The target is the UPF0235 protein A3K68_02990 from Euryarchaeota.

Target sequence: MAGPIVREVEGHLVLEVVVAPGAARTEVRGEDPWRRALRIRVAAPARAGEANAELVRFLAERLRVPPSSVRIVSGARSNRKRVVLLDVPRDAVERALGTWRT

Starting binder sequence: EEEEEEESEELRRLRRRLRRLRRIIDRRDRRFDRRFYRKYRRRNPGGNPDPDSPEGRRNRRKFYRRFAKFYAKIARPIDQIIELKLKISALESQ

Co-folded model of the target and the binder:
């Protein structure tokens, strides 16, 4: 049972993420209970536009949705980001969450 | 009665705009997938190289750079879709 990392708001899902740039590869590192967010390392430098693009690419690939279904709506220059998931079923997100929890 | 017709016309207008934006985004999504994945597979015919190898890191950087340019082109339409979906949801709940 994941906490409120994923919320439903007005017909779309919202995911909270804390990002660490500069990794060798992009991967989910589990939940951050202090920030109530999903921890993700990204294989992109600490330049905000590059890390953000890699985050979107990774989430779209993991969720099996087009990149246009994933949008960072808050925190573009911050390591804590709010991500809108458009037209993504909750089941798809729950499957992806189960993968990274192990 | 006139209020209901005006809401119906506004909802139809918003839904038409939403469909137009989705078509724009869908076309760009398909073009990026076809053009990039075809080139990528030709360079890696047996599958992706080890992502941590020098070749794998170069391939990832190239893909990432192309992805960033593509995504920049659709970012504004996506923001408009989010705004439209909120407006439509508000009207439907009334």
């Amino acid at each position: 049972m994941a906490g409120p990392i994923v919320r439903e708001v007005e017909g779309h899902l919202v995911l909270e993420v804390v990002v660490a740039p500069g990794a060798a590869r992009t991967e989910v590192r589990g939940e951050d209970p202090w920030r109530r967010a999903l921890r993700i390392r990204v294989a992109a430098p600490a330049r905000a536009g590059e890390a953000n693009a890699e985050l979107v690419r990774f989430l779209a690939e993991r969720l099996r949705v087009p990149p246009s279904s994933v949008r960072i709506v808050s925190g573009a220059r911050s390591n804590r980001k709010r991500v809108v998931l458009l037209d993504v079923p909750r089941d798809a997100v729950e499957r992806a969450l189960g993968t990274w929890r192990t | 009665e006139e209020e209901e017709e005006e809401e119906s016309e506004e909802l139809r207008r918003l839904r038409r705009r939403l469909r137009r934006l989705r078509r724009i985004i869908d076309r760009r999504d398909r073009r990026f997938d076809r053009r990039f994945y075809r080139k990528y597979r030709r360079r890696n015919p047996g599958g992706n190289p080890d992502p941590d190898s020098p070749e794998g890191r170069r391939n990832r950087r190239k893909f990432y750079r192309r992805f960033a340019k593509f995504y920049a082109k659709i970012a504004r339409p996506i923001d408009q879709i989010i705004e439209l979906k909120l407006k439509i949801s508000a009207l439907e709940s009334q």

All structures and outcomes here are computed predictions, and none comes from an experiment.

## Trial 1

The starting design is the first reference. If the binder carried Tyr64→Trp, in helix 3, would its predicted binding get stronger?

Result: No, it is predicted to weaken. Tyr64 rests against the target's Ala44 and Glu54, while the variant cannot be placed reliably on the target. The larger ring may be hard to accommodate in this version of the binder.

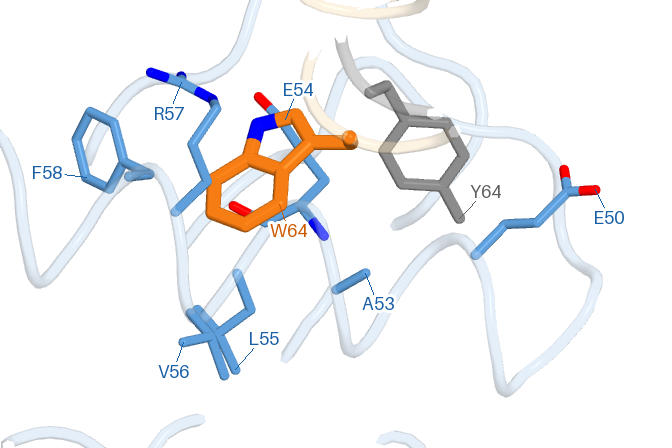
Tyr64→Trp laid onto the reference pose near target Glu50, Ala53 and Glu54, with the old side chain gray, the new one orange and target residues blue. Throughout, dashed lines are the polar contacts of just the one model drawn; the text follows the consensus of the predictions, so the two can differ.

## Trial 2

Does a binder with Ile25→Gln, Arg60→Trp and Tyr71→Phe at least match the reference?

Result: No, its predicted binding falls short. In the reference, Ile25 in helix 1 touches target Ser68. In helix 3, Arg60 hydrogen-bonds to the backbone of target Ala24, and Tyr71 to that of target Val70. Phenylalanine lacks the hydroxyl for the latter bond, but with no dependable model of the complex, no single mutation can be blamed.

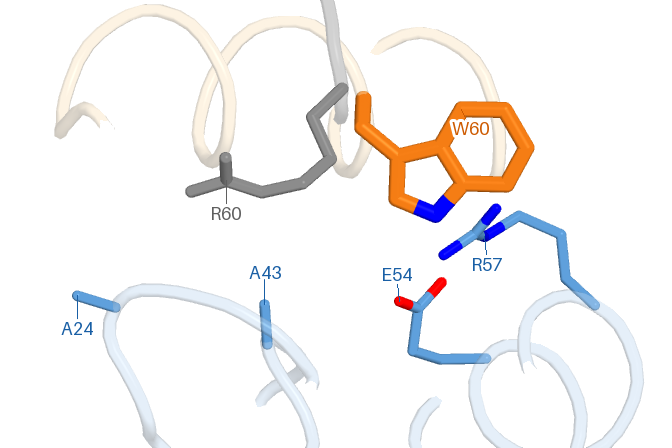
Arg60→Trp laid onto the reference pose, with target Ala24, Ala43, Glu54 and Arg57.

## Trial 3

Is binding impaired by Asp52→Glu, Arg60→Gln and Phe67→Asn?

Result: Yes, it is predicted to be impaired, and the binder's position becomes uncertain. The reference's loop residue Asp52 forms a salt bridge with target Arg25, and Arg60 reaches the target backbone. Phe67, in helix 3, covers target Ala53, Val56, Arg57 and Pro67. A small, polar asparagine probably suits that largely nonpolar patch poorly, though the other mutations may contribute.

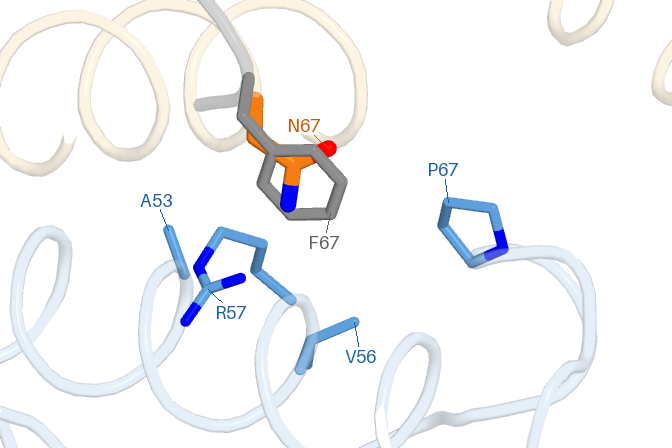
Phe67→Asn laid onto the reference pose, with target Ala53, Val56, Arg57 and Pro67.

## Trial 4

A colleague expects Phe63→Tyr, Phe67→Asp and Lys85→Arg, all in helix 3, to bind more poorly than the reference. Do the predictions agree?

Result: Yes, modelled binding is poorer, with no trustworthy pose. Phe63 lies against target Arg57, and Lys85 touches target Leu86 and pairs with Asp87. Their replacements keep the ring and the charge, respectively. Aspartate at 67 is a likelier problem, since burying a charge on a nonpolar patch is costly, but it is not tested alone.

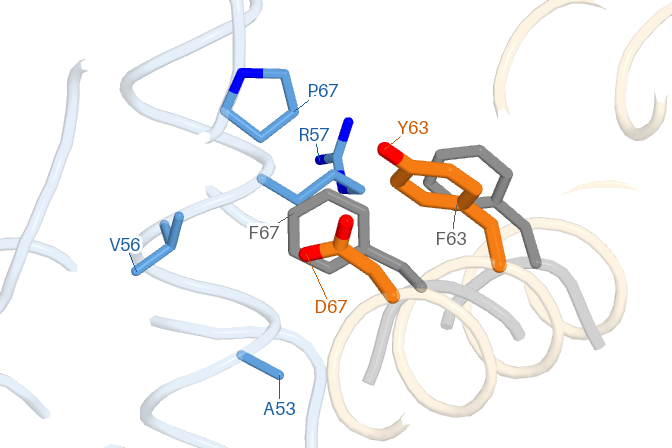
Phe67→Asp and Phe63→Tyr laid onto the reference pose, with target Ala53, Val56, Arg57 and Pro67.

## Trial 5

How do Arg22→Glu, Asp52→Glu and Phe70→Tyr alter the interaction?

Result: The predicted interaction is diminished, and no clear binding arrangement emerges. Arg22, in helix 1, forms a salt bridge with target Asp87, which glutamate would be expected to repel. The other mutations lengthen the partner of target Arg25 and add a hydroxyl to the helix 3 ring touching target Pro67. Their separate effects are unknown.

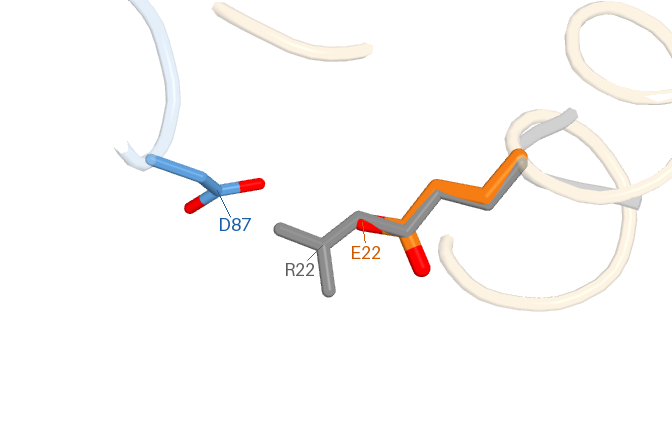
Arg22→Glu, with target Asp87.

## Trial 6

Would Asp50→Asn, Arg61→His and Tyr64→Trp together strengthen binding?

Result: Yes, binding is predicted to get stronger, and this variant becomes the reference. Where Tyr64 met target Ala44 and Glu54, Trp64 spreads across Ala43, Ala44, Pro45 and Glu50. His61 in helix 3 grazes target Glu50, which Arg61 did not, while loop position 50 has no lasting contact before or after. Binder Tyr37 gains target Arg57, and binder Tyr71 loses target Val56.

Tryptophan alone scored as a setback in trial 1, so the gain seems to depend on one or both accompanying mutations.

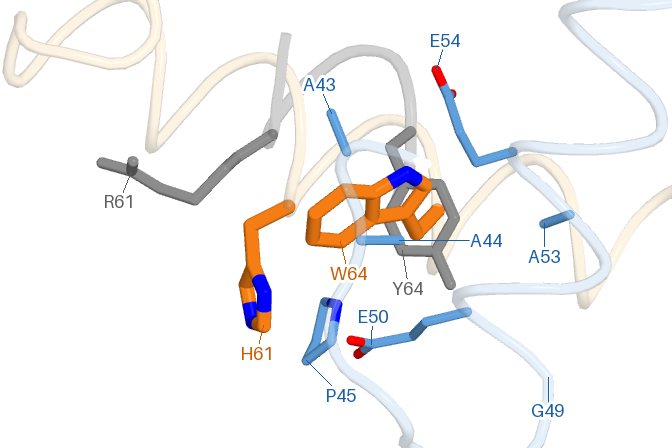
Tyr64→Trp and Arg61→His, with target Ala43, Ala44, Pro45 and Glu50.

## Trial 7

Is a binder with Glu3→Pro, Asp52→Gly and Phe67→Tyr at least as good as the reference?

Result: No, it falls short in the predictions. Positions 3 and 52 have no persistent target contact on either side of the change, and Tyr67 meets the same target Ala53, Val56 and Pro67 as Phe67. Binder Tyr71 switches its hydrogen bond from the backbone of target Val70 to Arg71, and binder Ile78 gains target Leu86. The added hydroxyl may disturb the local fit, or proline in helix 1 and glycine in the loop may unsettle the binder itself.

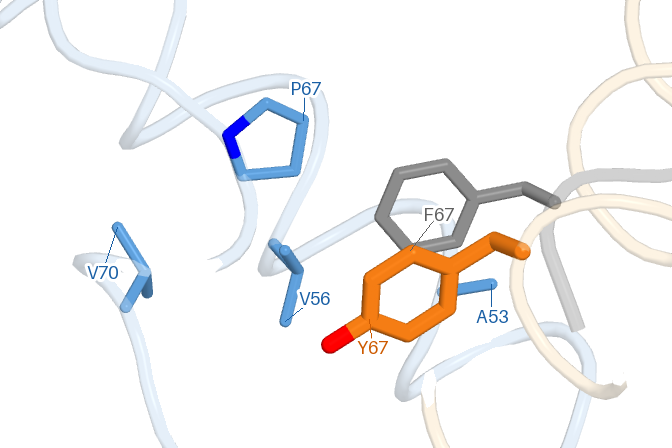
Phe67→Tyr, with target Ala53, Val56, Pro67 and Val70.

## Trial 8

Do Arg22→Lys, Ile81→Val and Ala90→Arg impair binding?

Result: No, predicted binding is enhanced, and all three are carried forward in a new reference. Lys22 keeps the salt bridge with target Asp87. In helix 3, Val81 only skims target Leu86, which Ile81 contacted more fully, and position 90 has no steady partner as either residue. Binder Trp64 loses target Pro45. These contacts do not explain the gain.

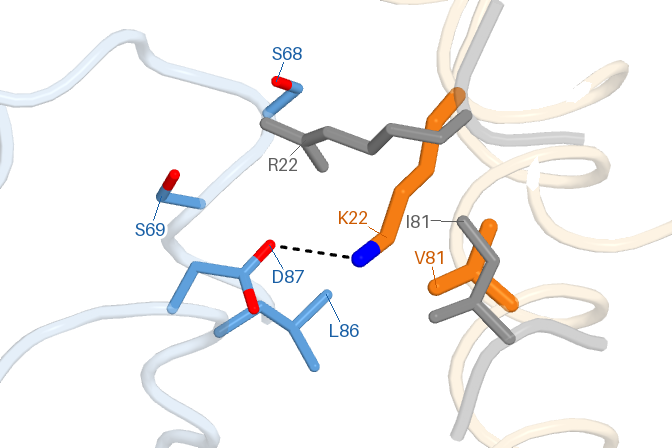
Arg22→Lys and Ile81→Val, with target Ser68, Leu86 and Asp87.

## Trial 9

Is it true that Ile25→Tyr, Ile82→His and Lys85→Arg give poorer binding than the reference?

Result: Yes, predicted binding is far poorer, and the complex cannot be modelled reliably. Ile82, in helix 3, sits against target Arg71, Val84 and Leu86, a largely hydrophobic strand-and-loop surface that probably suits polar histidine less well. However, the variant also enlarges Ile25, which brushes target Ser68, and reshapes Lys85, the partner of target Asp87.

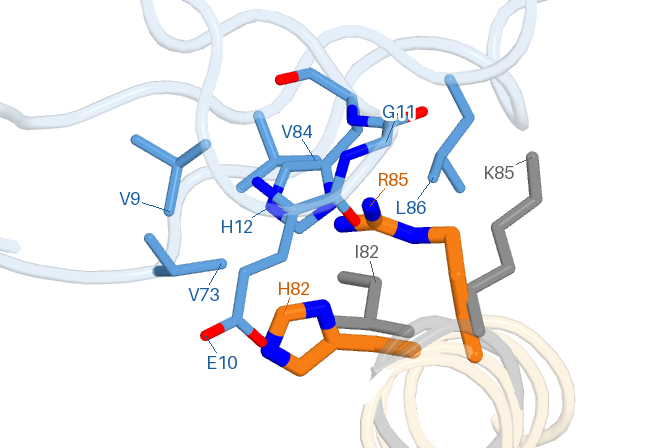
Ile82→His and Lys85→Arg laid onto the reference pose, with target Val9, Val73, Val84 and Leu86.

## Trial 10

What do Trp64→Gln, Tyr71→Met and Ile82→Thr do to the interaction?

Result: The computed interaction is greatly diminished, leaving no credible pose. Trp64 lies on target Ala44, Glu50 and Glu54. Tyr71 touches target Val56 and Arg71 and bonds to the Val70 backbone, while Ile82 covers target Val84 and Leu86. Losing both rings, a hydroxyl and some hydrophobic bulk plausibly loosens helix 3 along much of its length.

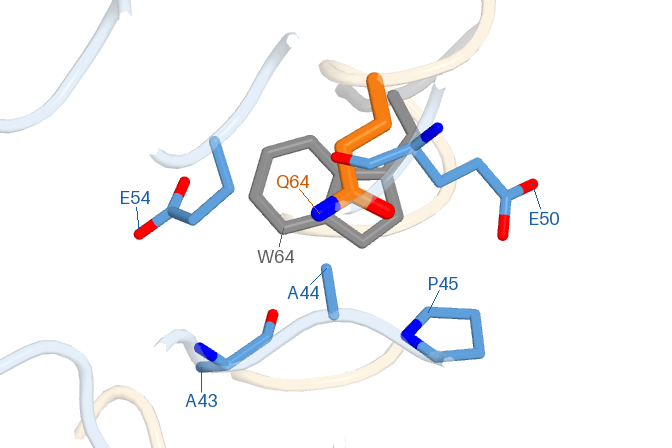
Trp64→Gln laid onto the reference pose, with target Ala44, Glu50 and Glu54.

## Trial 11

If the binder carried Asp79→His, in helix 3, would it bind more strongly?

Result: No, binding is predicted to weaken sharply, and the binder's placement is unresolved. Asp79 forms a salt bridge with target Arg71, and histidine is bulkier and has no negative charge to offer. As this is the only mutation, position 79 accounts for the loss, probably through that charge pair.

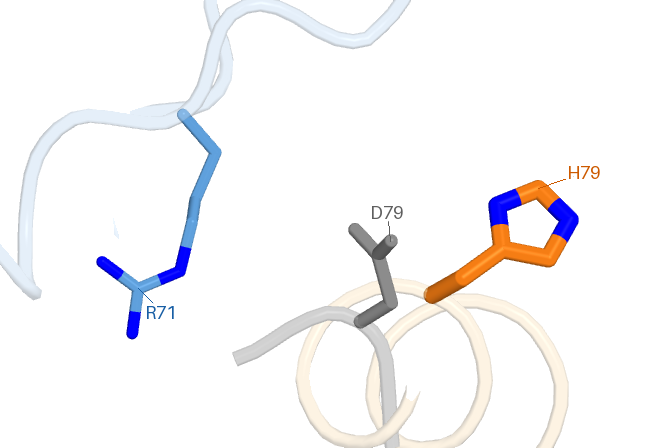
Asp79→His, with target Arg71.

## Trial 12

Suppose the reference sets the bar. Does a variant with Tyr37→Lys, Ile74→Asn and Ser89→Arg clear it?

Result: No, it is predicted to fall far short, without a convincing pose. Tyr37, in helix 2, leans on target Arg57 and Glu61 and hydrogen-bonds to the latter. In helix 3, Ile74 touches target Ser68 and Ser89 touches target Glu10. Both new positive charges might seem to suit the nearby glutamates, but any benefit may be outweighed by losing the ring and the isoleucine.

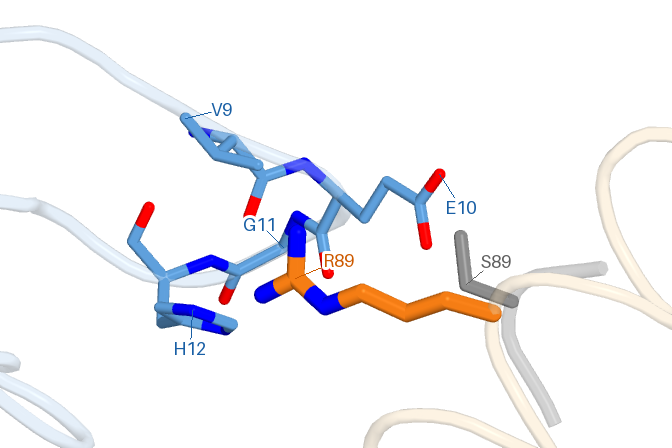
Ser89→Arg laid onto the reference pose, with target Val9, Glu10, Gly11 and His12.

## Trial 13

Is binding impaired by Trp64→Tyr?

Result: No, it is enhanced in the predictions, and this variant becomes the reference. Trp64 lay on target Ala44, Glu50 and Glu54, whereas Tyr64 settles on Gly49, Glu50 and Ala53. Binder Pro51 gains target Ala24, and binder Arg60 gains target Ala44. The smaller ring may nestle better against the target helix, where glycine and alanine allow a close approach. This agrees with trial 1 and suggests that tryptophan was not the source of the gain in trial 6.

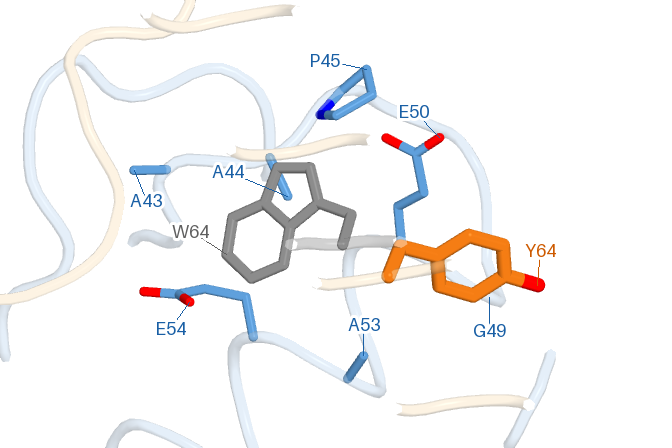
Trp64→Tyr, with target Ala44, Gly49, Glu50, Ala53 and Glu54.

## Trial 14

A colleague thinks Tyr64→Trp, Phe67→Tyr and Ile78→Val would bind more poorly than the reference. Is that the predicted outcome?

Result: Yes, and by a large margin. Trp64 leaves target Gly49 and Ala53 for Ala44 and Pro45, Tyr67 loses target Pro67, and the shorter Val78 in helix 3 keeps target Arg71 but loses Ser68. Binder Asn48 lets go of target Glu54. As in trial 7, which also has Tyr67, binder Tyr71 loses its bond to the target's Val70 backbone. Several small misfits appear to add up.

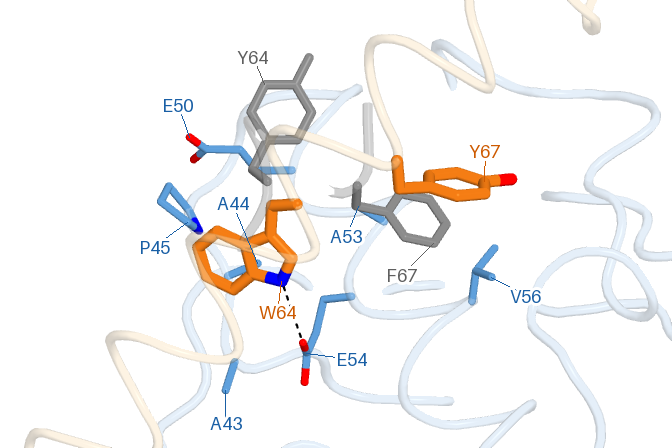
Tyr64→Trp and Phe67→Tyr, with target Ala44, Pro45, Glu50, Ala53 and Val56.

## Trial 15

How does Ala75→Ser, in helix 3, alter the interaction?

Result: It leaves the predicted interaction about the same, and the reference is kept. Both small side chains make only glancing contact with target Arg71, which may be why the hydroxyl matters little. Binder Asn48 loses target Glu54 and binder Arg60 loses target Ala44, suggesting that these contacts are not essential.

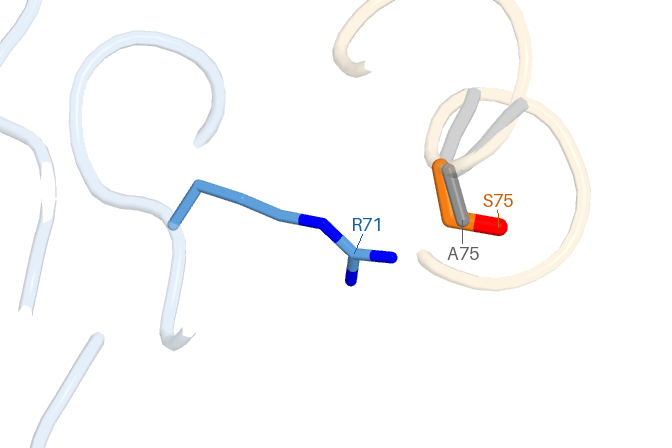
Ala75→Ser, with target Arg71.

## Trial 16

Would Asn50→Gly, His61→Arg and Phe67→Trp make binding stronger?

Result: No, it is predicted to become much weaker, with no reliable bound structure. Asn50 lightly touches target Ala24, His61 has no steady contact, and Phe67 covers target Ala53, Val56 and Pro67. Tryptophan may be too large for that patch, but the variant also removes both surviving mutations from trial 6, so the cause stays open.

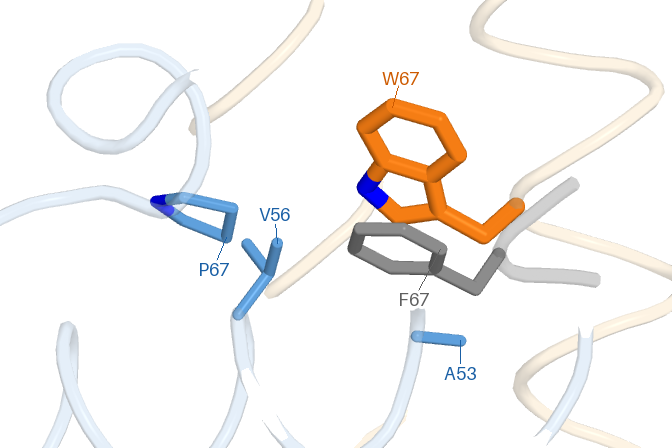
Phe67→Trp laid onto the reference pose, with target Ala53, Val56 and Pro67.

## What the target wants

The best design comes from trial 13. It carries Arg22→Lys, Asp50→Asn, Arg61→His, Ile81→Val and Ala90→Arg, and is predicted to bind far better than the start, with a confidently modelled interface.

Final binder sequence: EEEEEEESEELRRLRRRLRRLKRIIDRRDRRFDRRFYRKYRRRNPGGNPNPDSPEGRRNRHKFYRRFAKFYAKIARPIDQVIELKLKISRLESQ

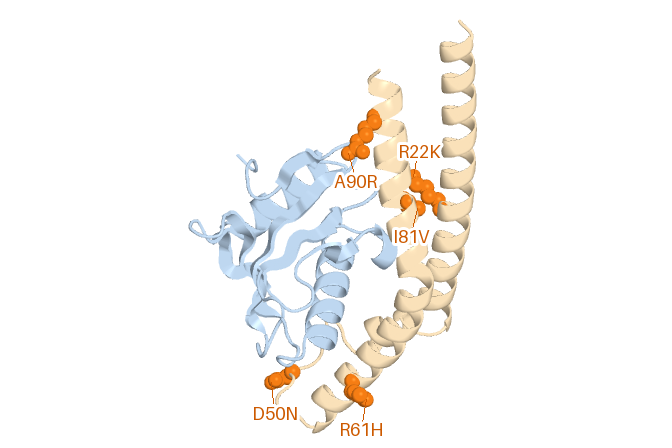
The final complex, with the target pale blue, the binder pale orange and side chains that differ from the start as orange spheres.

The predictions favor a binder whose helix 3 presents well-sized aromatic rings. Tyr64, preferred to tryptophan in direct comparisons, lies on target Gly49 and Ala53. Phe67 covers target Ala53, Val56 and Pro67, flanked by binder Phe63 and Phe70, and Tyr71 bonds to the target's Val70 backbone. Further along, isoleucines at 74, 78 and 82 follow the target from Ser68 past Arg71 to Val84 and Leu86.

Complementary charges surround this core. Binder Asp79 pairs with target Arg71, Lys22 and Lys85 with target Asp87, and, in the final model, Arg90 with target Glu10. From helix 2, Tyr37 and Arg41 engage target Glu61. Asn50 and His61 are worth keeping together, although their contacts do not explain their apparent benefit.

The predictions most clearly disfavor histidine in place of Asp79 and tryptophan in place of Tyr64. They also argue against replacing Phe67 or Tyr71, making the contacting isoleucines polar, or putting an acid opposite target Asp87, though those changes were only tried alongside others.